A binder for the cyanobacterial protein XisI faces mixed chemistry: at this site, a bulky tryptophan sits in an acidic loop, beside strands bearing both greasy and polar side chains. Covering that surface means displacing water while still giving the polar groups partners.

The target sequence: MDTLEHHRQIIRSVIDEYHQLNLNAPDPAIESVCVFDDIRDNYLLLLMGWQGSERIKSVMIHVRLHNNKFWIEEDWTEDGVATDLLQAGIEHNKIVLAFHPPQLRQHTEFAVT

The starting minibinder, 70 residues long: NLTEEEVEEMLKAIYKKVVEEGEDSGDKNSRKKTFMIEMQKLAKKIDDPELAYHAYELYRKLFREIRKLQ

Computed backbone of the complex, before any changes:
Amino acid sequence: MDTLEHHRQIIRSVIDEYHQLNLNAPDPAIESVCVFDDIRDNYLLLLMGWQGSERIKSVMIHVRLHNNKFWIEEDWTEDGVATDLLQAGIEHNKIVLAFHPPQLRQHTEFAVT
Amino acid sequence: NLTEEEVEEMLKAIYKKVVEEGEDSGDKNSRKKTFMIEMQKLAKKIDDPELAYHAYELYRKLFREIRKLQ
């Protein structure tokens, strides 16, 4: 299995675990939706529904695979998707906190680009 | 232009709302979802990148505190 397919398996597994947690605490007004695009390497977890009359379309997680790195575009998880990636054996220099402007990424142990 | 103190007060208000609405009979995962959704709404109001970074760090700290409710 090549490195890219291995990274795809990791991120699909990470996001599916959060999806399963959402399914185990169901809310009939809010649906958990996985969006896995293995062609362009976008991996999302969405919460979609309603709070009363207010429309909810929330991106809980969005990760891109690009240039042999995990680009975390959105992350509202408790401990951070980066933590899950590190636990799966991904090195710090392969993770970008893309939801921060580049100049703020320099304060972390993760890659800037 | 929100200040750090205003953002902190808003975050604490969201946290208190989540705790009060989620009495002991409430679902802990529902409280976490509500807190996340409300914080996303707050984050959209923050124009200053440094303030947004600090708000996100405080969000994660408070999110872990919901785990300790009992």

All structures and outcomes here were computed; none was measured in an experiment. Initially, binder helix 2 lay across the target's strands, helix 3 followed the acidic loop, and both touched target W76.

## Design 1: R60H, F63R, R67Y

In binder helix 3, R60 hydrogen-bonded to the backbone of target D79, F63 rested against target E78, and R67 formed salt bridges with both acids. Mutating all three ranked far below the start. No reliable pose emerged, so lost charge pairing is only a possible explanation.

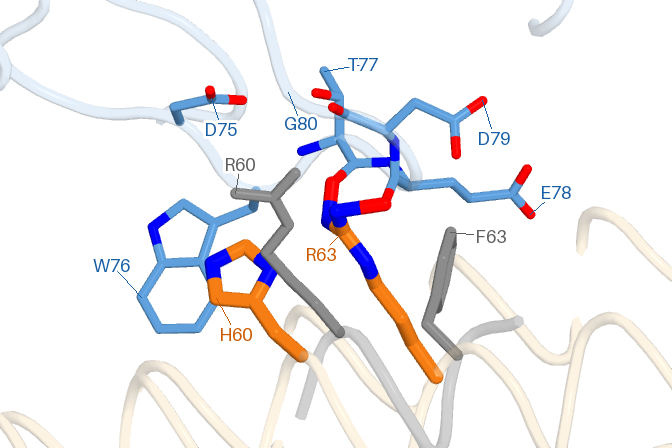
R60H and F63R beside target residues D75 to G80, with old side chains gray, new ones orange and target residues blue. Dashes in these pictures mark polar contacts in a single prediction; the description keeps to bonds found in a majority of the models.

## Design 2: A43E, Y56E

Binder A43 and Y56 both touched target W76, and Y56 also met target F99 and hydrogen-bonded to the D75 backbone. With two glutamates, the modelled interaction got weaker. E43 still touched W76, while E56 kept F99 and bonded to target H100 but lost W76 and D75. Extra negative charge near an acidic loop was plausibly unwelcome.

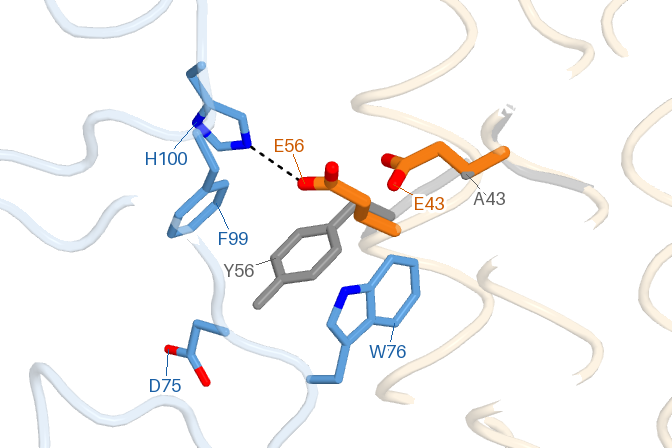
Y56E and A43E with target D75, W76, F99 and H100.

## Design 3: E50L, R60N

Binder E50 only grazed target L104, whereas R60 held the target's D79 backbone. This pair of helix 3 mutations underperformed the start in silico. L50 remained peripheral, and the short, neutral N60 merely brushed target T77 and E78, making the loss of arginine the likelier cause.

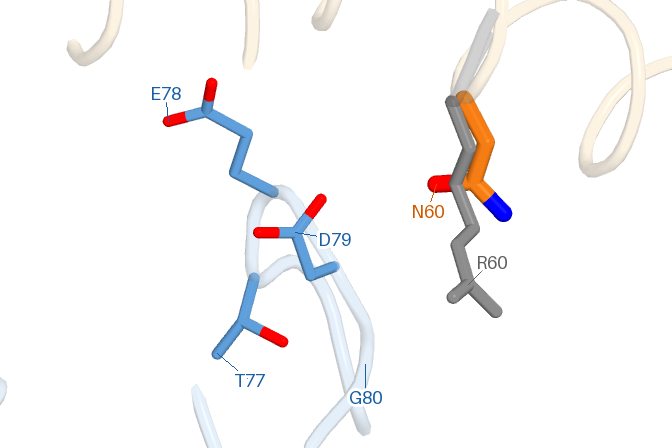
R60N near target T77, E78, D79 and G80.

## Design 4: D27E, Y56I

The binder's loop residue D27 skimmed target A25, while Y56 engaged target D75, W76 and F99. The design ranked lower than the start. E27 made no lasting contact, and the isoleucine kept only F99. Binder R60 also shifted from target D79 to D75, so the cost may reflect several changes.

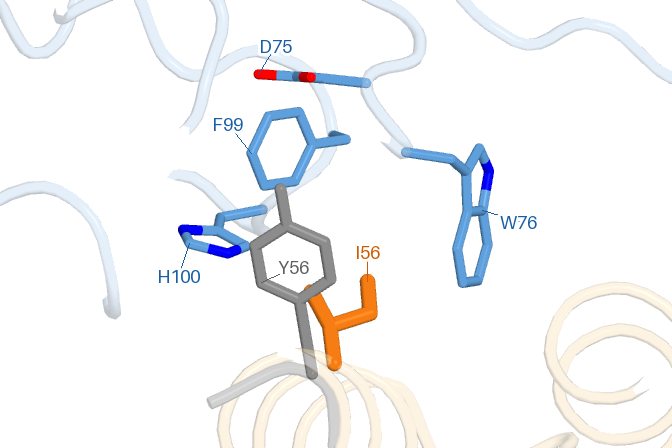
Y56I among target D75, W76, F99 and H100.

## Design 5: Y59H

Binder Y59, in helix 3, both packed against target W76 and hydrogen-bonded to its backbone. Histidine was predicted to impair binding. It bonded to the target's T77 and E78 backbone instead, suggesting that new polar contacts could not repay the lost hold on the tryptophan.

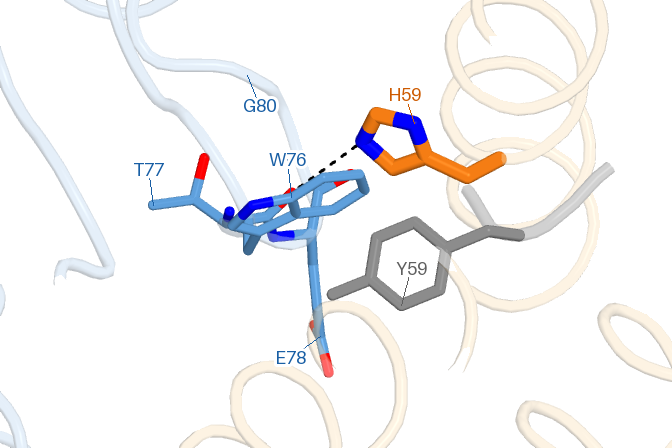
Y59H beside target W76, T77, E78 and G80.

## Design 6: Y59L

Leucine next replaced the same binder tyrosine at target W76. The modelled interaction became much weaker than at the start. L59 still touched W76 but had no hydroxyl for the backbone bond, and binder Y56 lost target D75 and W76. Together, these single mutations suggest that tyrosine's value lay in supplying both a ring and a well-placed hydrogen bond.

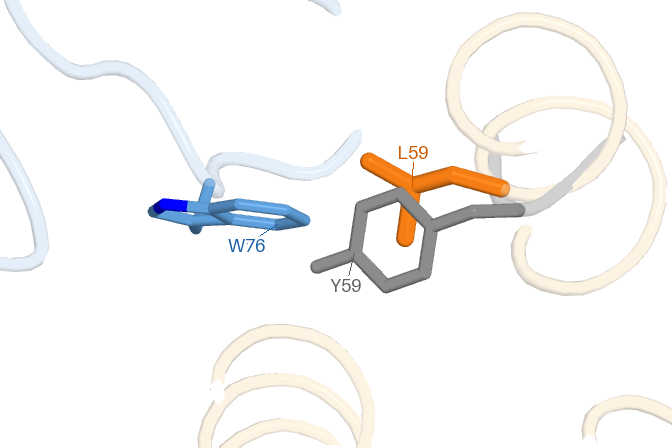
Y59L next to target W76.

## Design 7: D27N

This mutation removed the charge from binder D27, at the fringe of target A25. The ranking was essentially unchanged, and the start remained the running best. N27 found no steady partner, consistent with a loop position that contributed little.

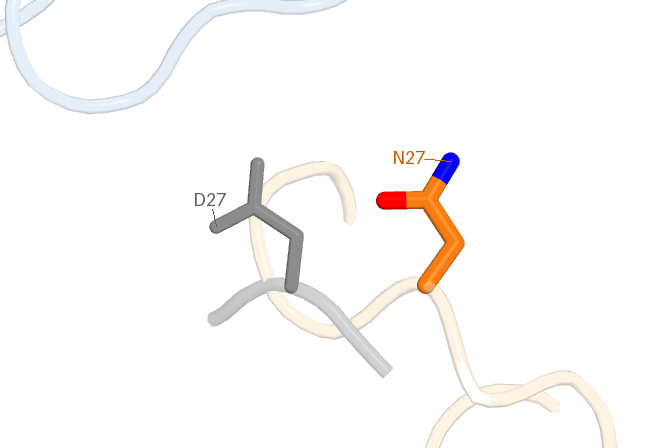
D27N, with the old binder overlaid on the new pose and no target residue near enough to draw.

## Design 8: Q40E, K41Y, F63P

Binder Q40 hydrogen-bonded to target S58 and the V59 backbone, K41 paired with target Q51 and E54, and F63 leaned on target E78. The triple mutant underperformed the start by a wide margin in silico. It could not be placed with confidence. Proline may have disrupted helix 3, while the helix 2 mutations removed an amide donor and a positive charge.

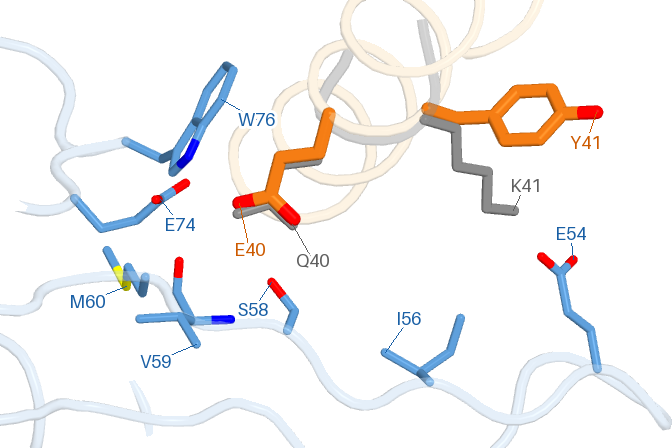
Q40E and K41Y, overlaid on the earlier design's pose, near target E54, I56, S58, V59 and W76.

## Design 9: M36W, I37L, Y59I

In binder helix 2, M36 nestled against target L47, M60 and W76, and I37 against target I56; Y59 held W76 from helix 3. Changing all three was predicted to impair binding severely. There was no trustworthy pose to inspect. Losing Y59 fits the earlier results, though crowding by the new tryptophan could also have contributed.

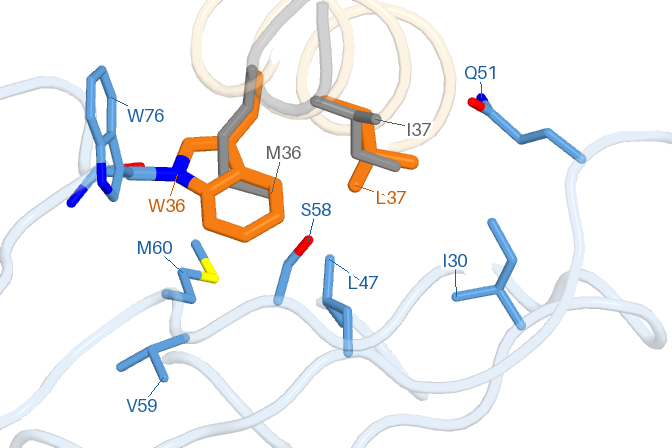
M36W and I37L with target I30, L47, Q51, M60 and W76.

## Design 10: E38R, K41R, R64I

Binder E38 scarcely reached target Q51, while K41 and R64 formed salt bridges with target E54 and D79, respectively. The combination ranked below the start. R41 preserved its bridge and added a bond to the target's R55 backbone, but R38 and I64 had no stable contacts. Giving up the D79 bridge is one likely cost.

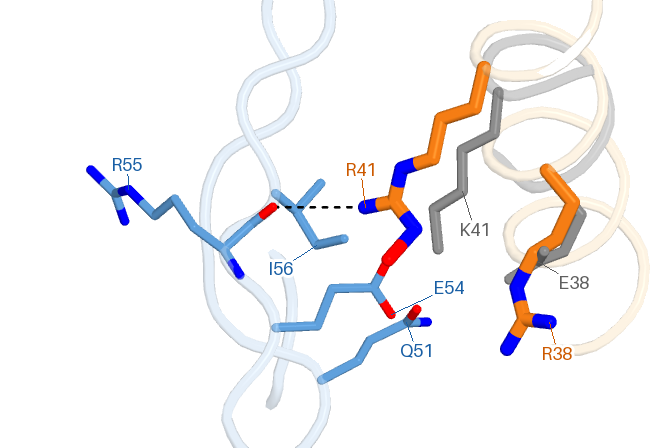
K41R and E38R near target Q51, E54, R55 and I56.

## Design 11: Q40F, A43I, E50Q

Binder Q40 bonded to target S58 and V59, A43 touched target W76, and E50 lay near target L104. The modelled interaction weakened with these mutations. F40 packed against target L47, S58 and W76, I43 kept W76, and Q50 grazed target P101. Added hydrophobic contact apparently failed to replace glutamine's hydrogen bonds, although that mutation was not isolated.

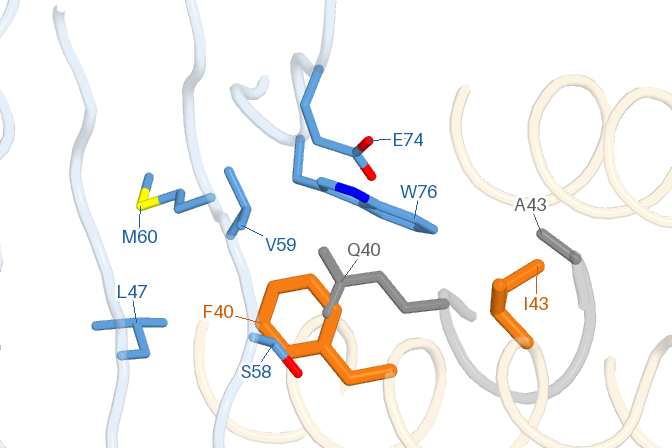
Q40F and A43I against target L47, S58, V59 and W76.

## Design 12: M36Y, Y53H, F63E

Binder M36 sat against target L47, M60 and W76, Y53 against target H100 and L104, and F63 against target E78. This design ranked far lower than the start. Its pose was too uncertain to explain why, though a glutamate facing E78 could be repelled.

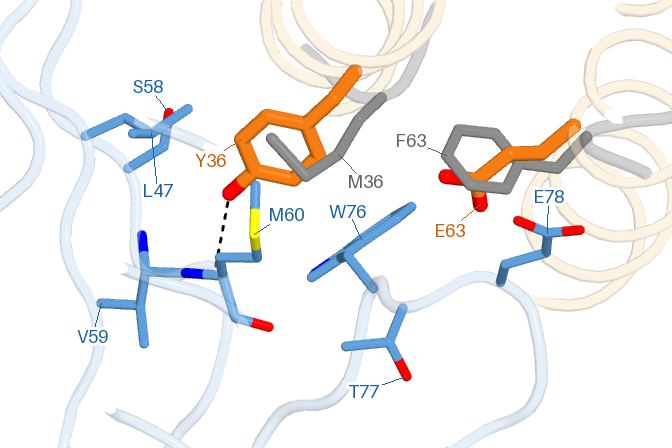
M36Y and F63E with target L47, M60, W76, T77 and E78.

## Design 13: P49L

Binder P49, early in helix 3, lightly touched target P101 and L104. Leucine underperformed it in silico. L49 actually packed against P101, so the contacts do not explain the result; proline may simply have suited the beginning of the helix.

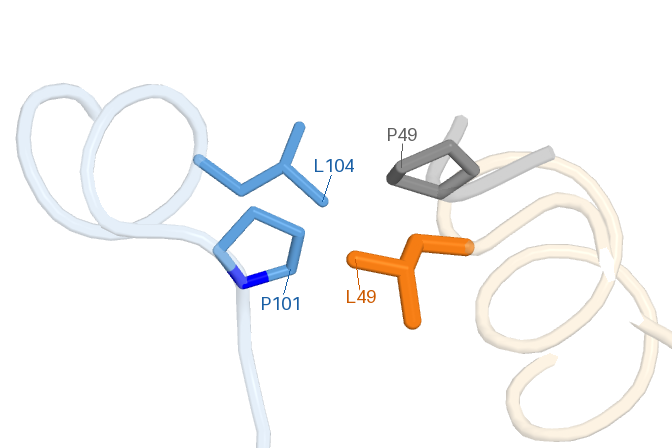
P49L beside target P101 and L104.

## Design 14: K12L, M36I

Binder K12, in helix 1, had no persistent target contact, while M36 touched target L47, M60 and W76. The pair was predicted to improve binding and became the running best. L12 stayed off the interface, I36 kept M60 and W76, and binder E38 gained a hydrogen bond to target Q51. A compact hydrophobic side chain may fit well here, but an effect of L12 on the fold cannot be excluded.

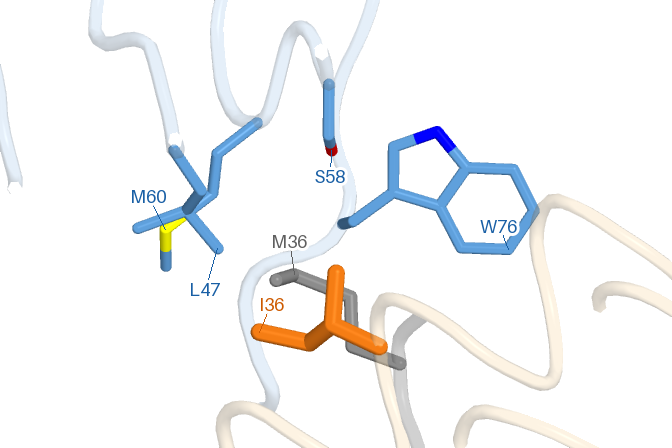
M36I among target L47, S58, M60 and W76.

## Design 15: D27N, K33N, Y56L

In the new running best, binder D27 had no steady partner, K33 bonded to the backbone of target N22 and A25, and Y56 engaged target D75, W76 and F99. The modelled interaction got stronger, and all three mutations were carried forward.

Binder N33 hydrogen-bonded to the target's D27 and packed against its I30, binder N27 brushed target P26, and L56 retained only F99. Binder T34 also gained a bond to target Q51, which E38 and K41 released. Since D27N alone had been neutral and L56 shed contacts, N33 is a plausible contributor, but it was never tested separately.

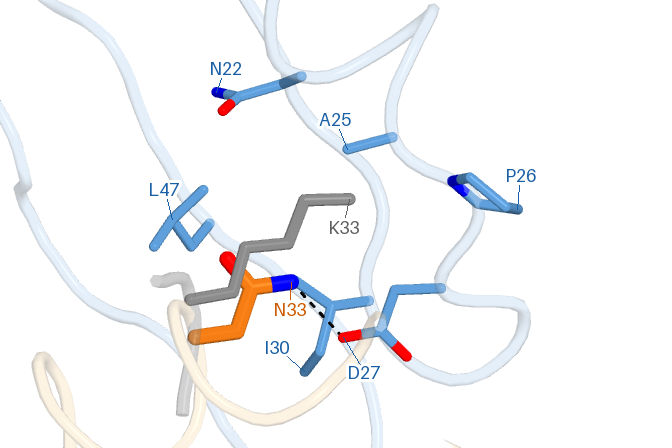
K33N near target N22, A25, P26, D27 and I30.

## Design 16: F63L

Binder F63 now lay against target T77 and E78. Leucine outperformed the running best in silico and was kept. L63 maintained the E78 contact; elsewhere, binder N27 gained a bond to the target's P26 backbone and I36 lost target M60. A smaller nonpolar side chain may have let helix 3 settle more comfortably against the loop.

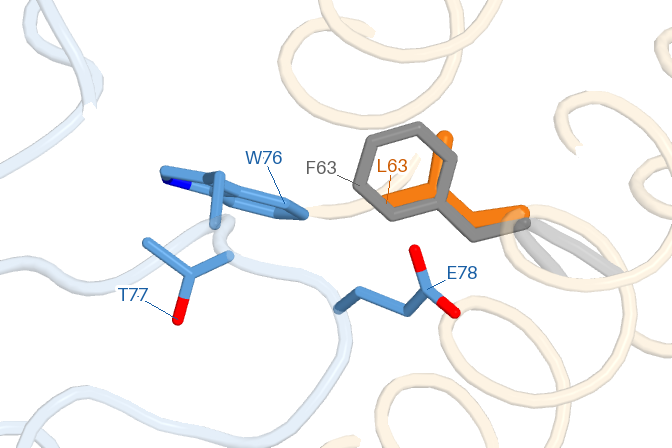
F63L beside target W76, T77 and E78.

## What the predictions favor

Design 16 was the overall best, ranking far above the start with a confidently predicted interface. It carried K12L, D27N, K33N, M36I, Y56L and F63L.

Its sequence: NLTEEEVEEMLLAIYKKVVEEGEDSGNKNSRKNTFIIEMQKLAKKIDDPELAYHALELYRKLLREIRKLQ

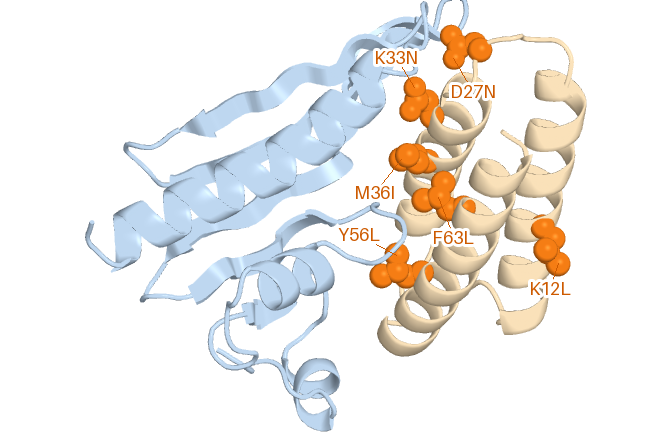
The final complex, with the target pale blue, the binder pale orange and side chains that differ from the start as orange spheres.

The predictions favor surrounding target W76 with nonpolar binder side chains (I36, M39 and A43) and with two that also make hydrogen bonds: Q40, reaching target S58 and V59, and Y59, reaching the W76 backbone. The case for Y59 is clearest, since both single replacements ranked lower.

Along the target's acidic loop, they favor arginines at binder positions 60, 64 and 67, with leucine over phenylalanine at 63. Toward the edges, the best design paired binder N33 with target D27, binder K41 with target E54, and binder L56 with target F99.

The changes to avoid are replacing binder Y59 or putting leucine at 49 and, judging only from combined mutations, removing those arginines, adding acids near the acidic loop, or placing large aromatics at 36 and 40.